A phenylalanine on a short loop between two strands marks this site on a DUF2147 domain-containing protein from Persicobacter. Leucines and tyrosines lie around it, with lysines, an arginine and a run of acidic residues nearby. The binder is a nanobody, numbered sequentially along its chain rather than by an antibody convention. All structures and binding effects described here are computed, and none has been tested experimentally.

Target sequence: MKTFASALFLMFLSLSTFAQQSPFGKWRTVDDETGEEKAIVEIYESEGRMYGKIVEILLDDKSALCEACPGDKKDQPILGMVIIEGMEKKGAEWVNGQILKPENGKLYDGKIWREGDKLMVRGYLGFLYKTQIWHFVN

Starting nanobody: EVQLVESGGGLVQPGGSLRLSCAASDYTFSRYAMGWYRQAPGKGREFVAAINTDGDTKYADSVKGRFTISRDNSKNTVYLQMNSLRAEDTAVYYCAARNIDYDTYPYWGQGTQVTVSS

A model of the two together, with the target as the first chain:
């Protein structure tokens, strides 16, 4: 009889393997200097890799072009642009992919992980890095 | 655009300690990775230590375990605590700031002399 409470406790412990919150979905980005909301990025998986596409521009200029972007993205609309490419899952983190910052056209080595309603988006240039915090959009 | 001013250099005996400070202009400090570099006479400028915006650190192998970089964003200051100093640590020490969003190379301070006399 006393062991029934212990059994229920053990069953709750086995159910305590919480599902990790998915990084996939829509995320609101902000300018890390001004705090201004910039865009909605959709994070999705394709063929086991993570990608991110700008699906909405929150700044005033909805028709902005990526003038600094390399290659086929040069002078292309920022709306609809894939800016996170080819991230590979490593435990709870996504790594070994590229993050494009349209404002300067630079490509960074990426690391992405979710912490609650925040998506931590880290770009590396060598050993230096900067981490942005994106906010979940329902 | 960033103004960096180093202080705390001087003459010290081998095995001694010094603490370098680098004061930065208000509006830019928290947005920059900060670093210390050094240049000995007749040599190129070499990496010593860096601290990212989120506080993670990296050190040159030659200083690991002896030097500690830290930052205080409320004072717009980065520090280099140098312990167990050796003659080969003699150099001009430069503070550097880098925002990886820019194409330009790091902003540099004027330098502060550290001399370890054997």

In the starting model, the nanobody's CDR2 lies against the target's Phe127, Leu128 and Tyr129, while CDR3 reaches Tyr108 and the neighboring lysines. Each design is built from and compared with the working design, the best so far, which is initially this starting sequence.

I100Q + D103W is predicted to weaken binding. In the starting CDR3, Ile100 sits among the target's Tyr108, Leu125, Leu128, Tyr129 and Lys130, and Asp103 forms a salt bridge with Lys106. Glutamine brings a polar group to a largely nonpolar patch, and tryptophan removes the charge pairing. Either could be responsible, and the variant cannot be placed reliably on the target.

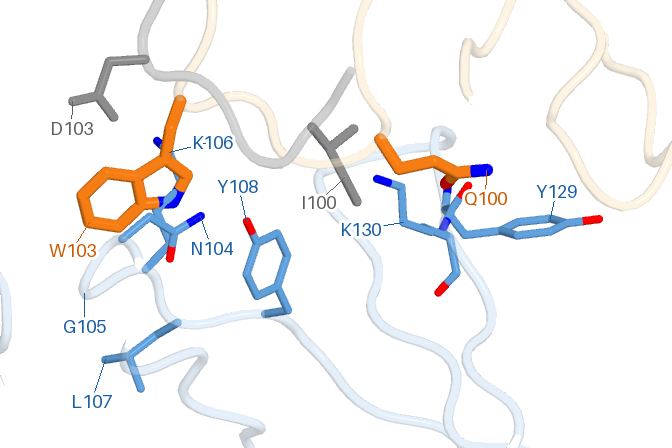
I100Q + D103W overlaid on the earlier pose near the target's Lys106, Tyr108 and Tyr129, with old side chains gray, new ones orange and target residues blue. In every panel, a dashed line is a polar contact in that particular model; only those that persist from model to model count as bonds in the text.

With N52D + D54N, predicted binding is reduced. In CDR2, Asn52 hydrogen-bonds to the backbone of the target's Phe127 and Tyr129, while Asp54 pairs with Arg122. The exchange preserves net charge but moves the carboxylate, which suggests that its location matters. The new arrangement is uncertain, and the two effects cannot be separated.

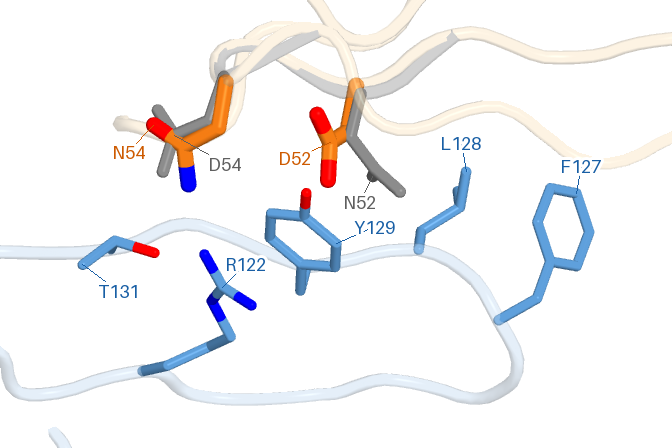
N52D + D54N overlaid on the earlier pose beside the target's Arg122, Phe127 and Tyr129.

N52M + D103W is predicted to destabilize the complex. Methionine cannot reproduce the hydrogen bonds from the nanobody's Asn52 to the target backbone, and tryptophan again removes the acid facing the target's Lys106. No dependable binding geometry emerges, so the cost of each substitution is unknown.

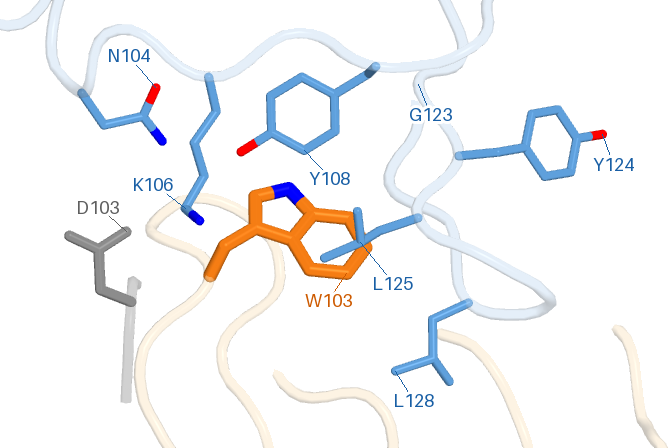
D103W overlaid on the earlier pose near the target's Asn104, Lys106 and Tyr108.

N52I alone is predicted to be damaging. Isoleucine might seem suited to the target's Leu128 and Tyr129, which Asn52 touches, but it offers no polar partner for their stretch of backbone. Although the variant's placement is uncertain, the result suggests that added hydrophobicity does not replace the amide.

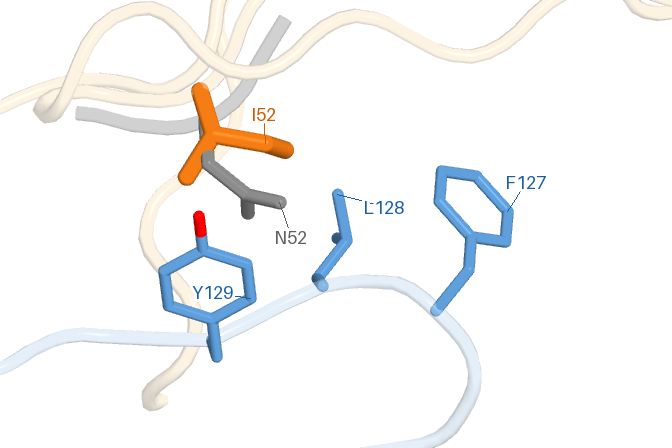
N52I beside the target's Phe127, Leu128 and Tyr129.

For A33V + Y102N, predicted binding is reduced. Ala33 in CDR1 rests against the target's Leu128, whereas Tyr102 in CDR3 only grazes Glu33 and Lys106. Valine may crowd a close contact, but the model is too uncertain to show this, and loss of the tyrosine ring could also contribute.

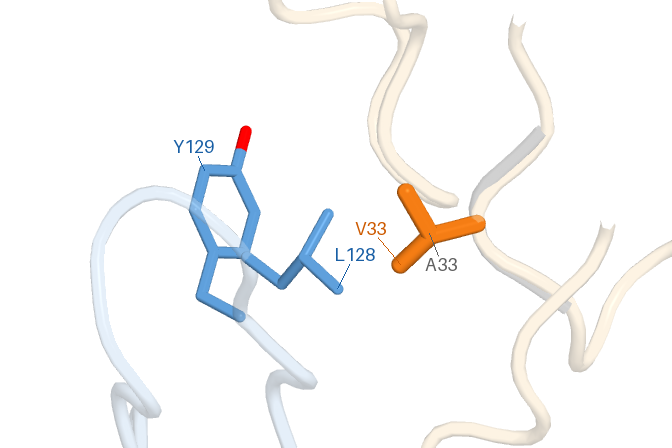
A33V overlaid on the earlier pose next to the target's Leu128 and Tyr129.

D54T + I100R is predicted to weaken binding. Threonine gives up the nanobody's salt bridge to the target's Arg122, and arginine brings a long, positive side chain to the nonpolar patch beside the target's Lys130. Both are plausible penalties, although no reliable complex is available to distinguish them.

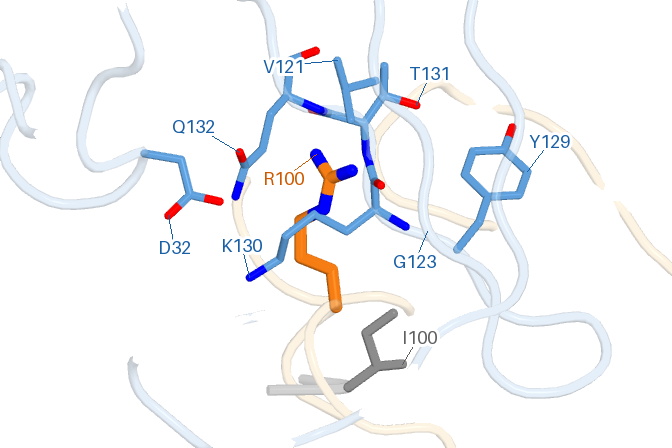
I100R overlaid on the earlier pose near the target's Tyr129, Lys130 and Gln132.

D101E is predicted to strengthen binding and becomes the working design. In CDR3, Asp101 forms salt bridges with the target's Lys101 and Lys130 and a backbone hydrogen bond with Asn104. Glutamate retains these and, being one methylene longer, also hydrogen-bonds to Gln132, while remaining close to the like-charged Asp32. The extra reach probably explains the gain. Elsewhere, the nanobody's Arg31 gains a hydrogen bond to the backbone of the target's Asp32, and its Arg98 loses contact with Leu128.

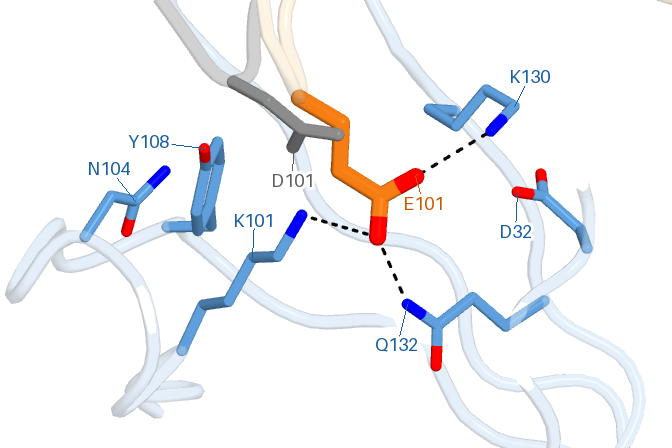
D101E among the target's Lys101, Asn104, Lys130 and Gln132.

N52D, now without a partner substitution, is predicted to destabilize the complex severely, and its binding geometry is unresolved. Aspartate has nearly the shape of asparagine but lacks its hydrogen-bond donor and would place a charge against the target backbone at Phe127 and Tyr129. Together with the methionine and isoleucine variants, this points to a need for the neutral amide at nanobody position 52.

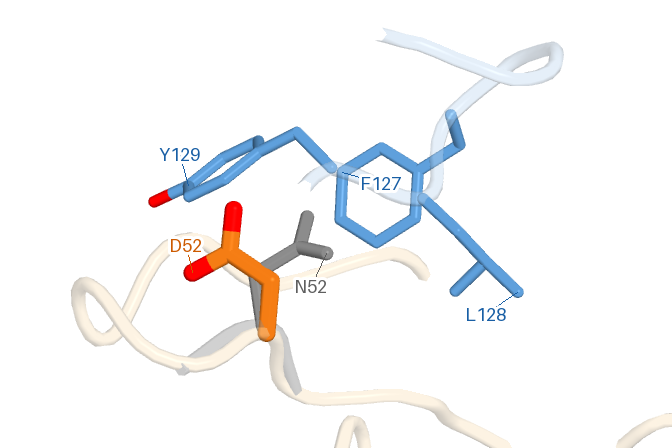
N52D overlaid on the earlier pose beside the target's Phe127, Leu128 and Tyr129.

With A50L + Y102F, predicted binding is greatly reduced. Ala50 in CDR2 lies against the target's Phe127, and Tyr102 now contacts Glu33. Leucine may leave too little room for the target's aromatic ring, while phenylalanine removes a hydroxyl near an acidic residue. Neither explanation can be confirmed, because the variant has no well-defined position on the target.

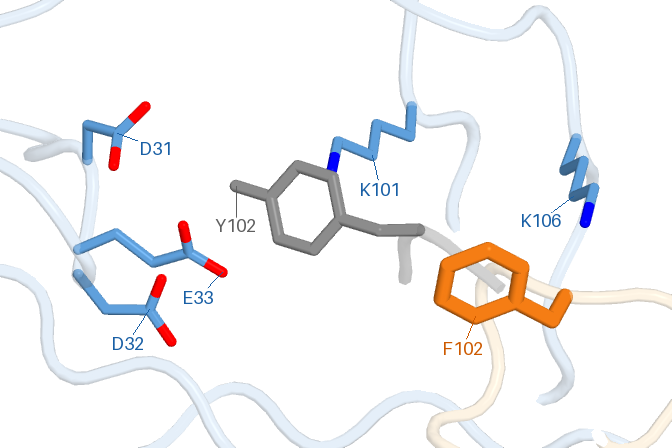
Y102F overlaid on the earlier pose near the target's Asp31, Asp32 and Glu33.

Y102R is predicted to be advantageous and is carried forward. Arginine keeps the tyrosine's contact with the target's Glu33 and adds a salt bridge to it, while the nanobody's Asn99 comes to rest against Lys130. A long, positive side chain appears well matched to the acidic run formed by the target's Asp31, Asp32 and Glu33.

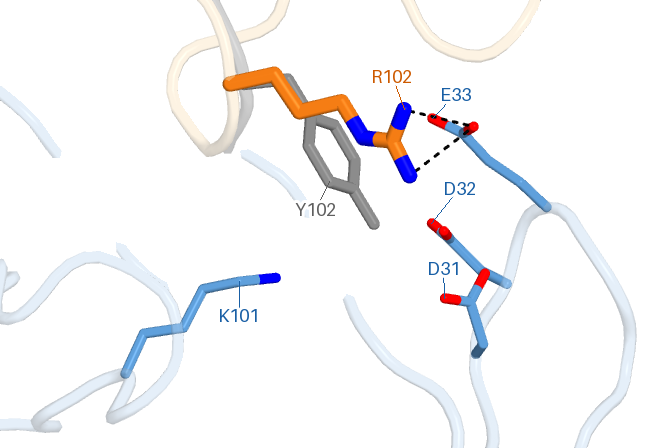
Y102R beside the target's Asp31, Asp32 and Glu33.

D54S is predicted to weaken binding sharply. The nanobody's Asp54 pairs with the target's Arg122 and leans on Tyr129, whereas serine is shorter and uncharged. The variant's pose is uncertain, but this single substitution supports a need for the carboxylate, consistent with the earlier designs carrying asparagine or threonine here.

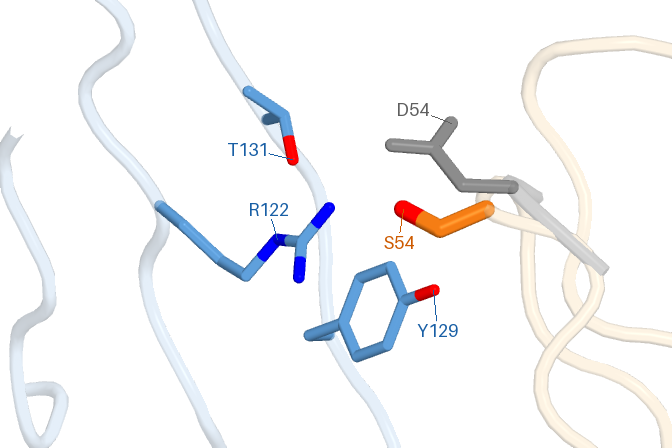
D54S overlaid on the earlier pose near the target's Arg122, Tyr129 and Thr131.

N99D + T104Q is predicted to stabilize the complex, and both CDR3 substitutions enter the working design. Asp99 adds a salt bridge to the existing contact with the target's Lys130, although it lies near the like-charged Asp32. Gln104, like the threonine before it, only brushes Lys106. The new salt bridge is the likelier source of the gain, but neither substitution is tested alone and other contacts shift. The nanobody's Arg102 gains a salt bridge with Asp32, its Ile100 moves off Leu125, and its Arg31 loses the backbone hydrogen bond. Both arginines now sit near the target's positive Lys130.

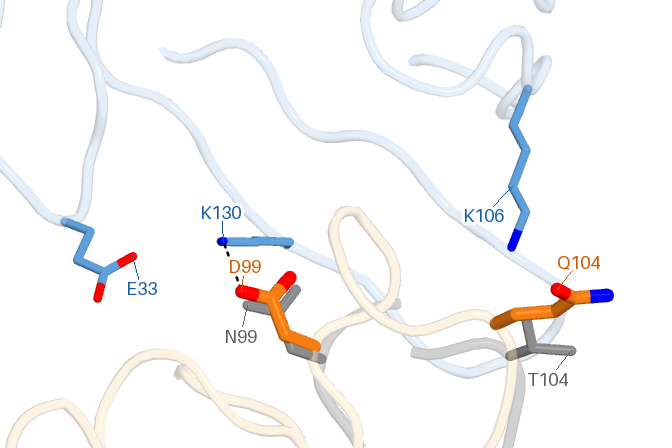
N99D + T104Q with the target's Glu33, Lys106 and Lys130.

I100M is predicted to be highly damaging. Methionine remains hydrophobic but replaces a branched side chain with a longer, more flexible one among the target's Tyr108, Leu128, Tyr129 and Lys130. No trustworthy pose results. Since the designs with glutamine and arginine here also fare worse, this patch probably depends on the shape of isoleucine as well as its nonpolar character.

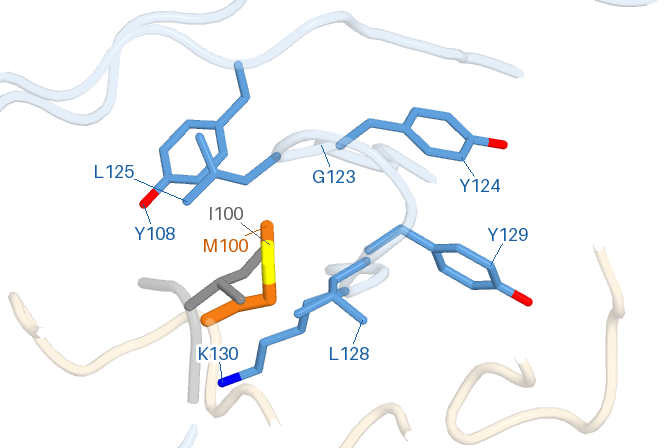
I100M among the target's Tyr108, Leu125, Leu128 and Tyr129.

For D56R, predicted binding is much reduced. Asp56 in CDR2 lies against the target's Tyr129 and hydrogen-bonds to it. Arginine loses these contacts and brings a positive charge close to the target's Arg122, making repulsion a likely contributor. New contacts elsewhere, including a hydrogen bond from the nanobody's Asp54 to Tyr129, do not compensate.

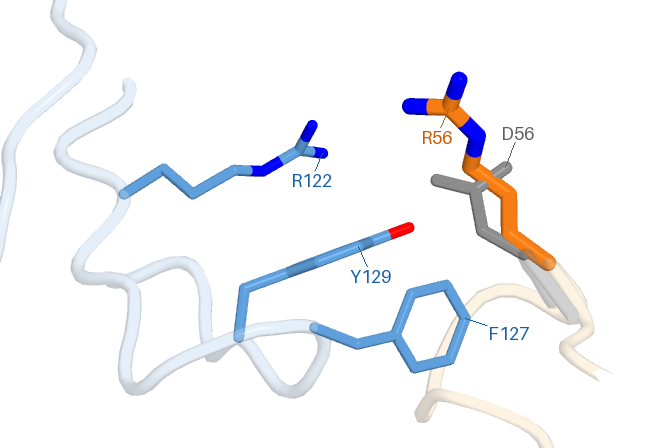
D56R near the target's Arg122, Phe127 and Tyr129.

R102S is predicted to destabilize the complex markedly. In the working design, Arg102 forms salt bridges with the target's Asp31, Asp32 and Glu33, whereas serine makes only marginal contact with Lys106. Relief from the nearby positive charge of Lys130 and a new salt bridge from the nanobody's Arg31 to Glu33 are not enough. This supports charge pairing as the basis of the earlier gain from arginine.

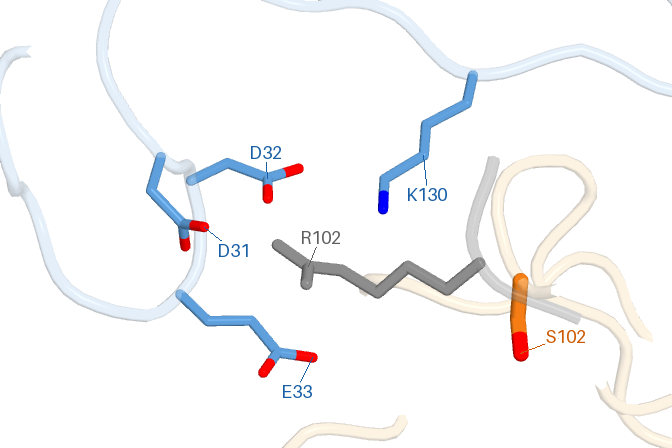
R102S beside the target's Asp31, Asp32, Glu33 and Lys130.

With R31H + T57V, predicted binding is improved, and the pair is retained. Arg31 in CDR1 touches the target's Asp32 but lies near the like-charged Lys130. Histidine, which is smaller and mostly neutral, hydrogen-bonds to the Asp32 backbone and fits against Asp32, Glu33 and Lys130. The nanobody's Thr28 and Arg102 also settle against Glu33, although its Asp99 now lies near that acid. Val57 in CDR2 stays at the fringe of the target's Phe127, as threonine did. The contacts suggest that histidine contributes more, but its effect is not isolated.

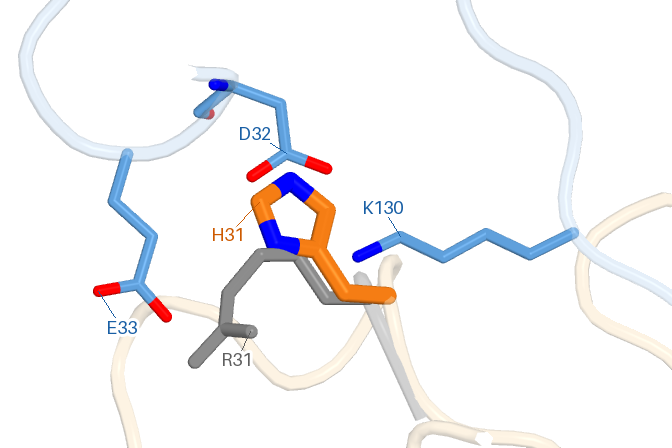
R31H with the target's Asp32, Glu33 and Lys130.

T28S + D56Y is predicted to weaken binding substantially. Serine in CDR1 loses most of the threonine's contact with the target's Glu33. Tyr56 still touches the target's Tyr129 but lacks the aspartate's hydrogen bond and its negative charge near Arg122. The nanobody's Asp54 gains a hydrogen bond to Tyr129, while His31 loses contact with Lys130. The result agrees with a preference for aspartate at position 56, although either substitution may contribute.

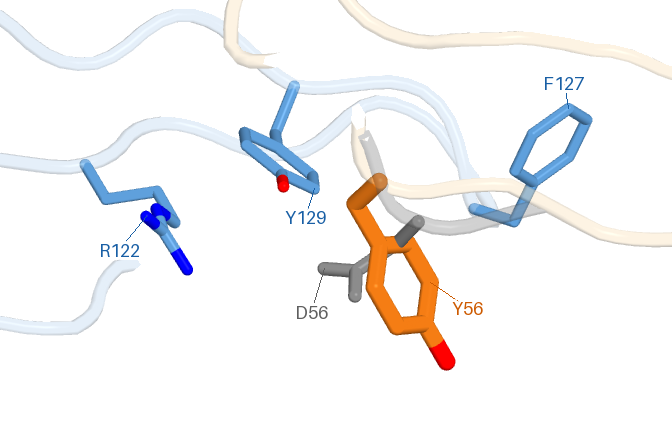
D56Y near the target's Arg122, Phe127 and Tyr129.

The best design overall is the one obtained with R31H + T57V, which carries R31H + T57V + N99D + D101E + Y102R + T104Q relative to the start. Its predicted binding is greatly improved, and its interface is modeled with confidence.

Final nanobody: EVQLVESGGGLVQPGGSLRLSCAASDYTFSHYAMGWYRQAPGKGREFVAAINTDGDVKYADSVKGRFTISRDNSKNTVYLQMNSLRAEDTAVYYCAARDIERDQYPYWGQGTQVTVSS

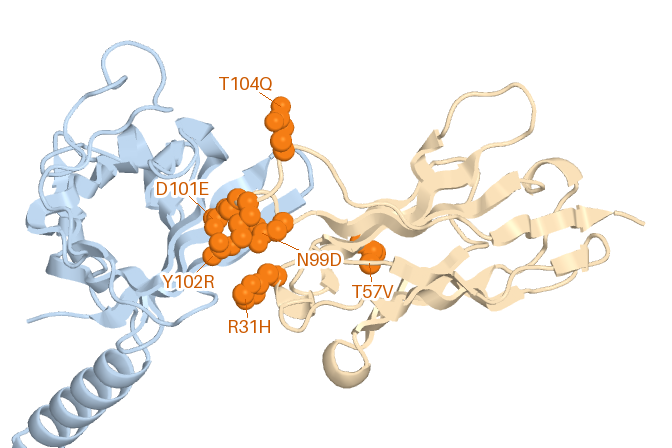
The final complex, with the target pale blue, the nanobody pale orange and side chains that differ from the start shown as orange spheres.

For this target, the predictions favor a closely fitted center surrounded by matched charges. The center needs the nanobody's Asn52 amide against the backbone of the target's Phe127 and Tyr129, and the branched, nonpolar Ile100 between Tyr108 and Leu128. Small side chains at nanobody positions 33 and 50 appear to suit the target's Leu128 and Phe127, although that evidence comes only from paired substitutions.

Around the center, the predictions favor Asp54 facing the target's Arg122, Asp56 against Tyr129, a glutamate at position 101 that reaches Lys101, Lys130 and Gln132, and an arginine at position 102 facing the acidic run. Asp99 and His31 also appear suitable beside the target's Lys130, with less direct support, while Val57 and Gln104 have no demonstrated role. The changes to avoid, on these predictions, are replacing Asn52 or Ile100 even with similar residues, removing the charge at position 54 or 102, and placing a positive side chain next to the target's Arg122.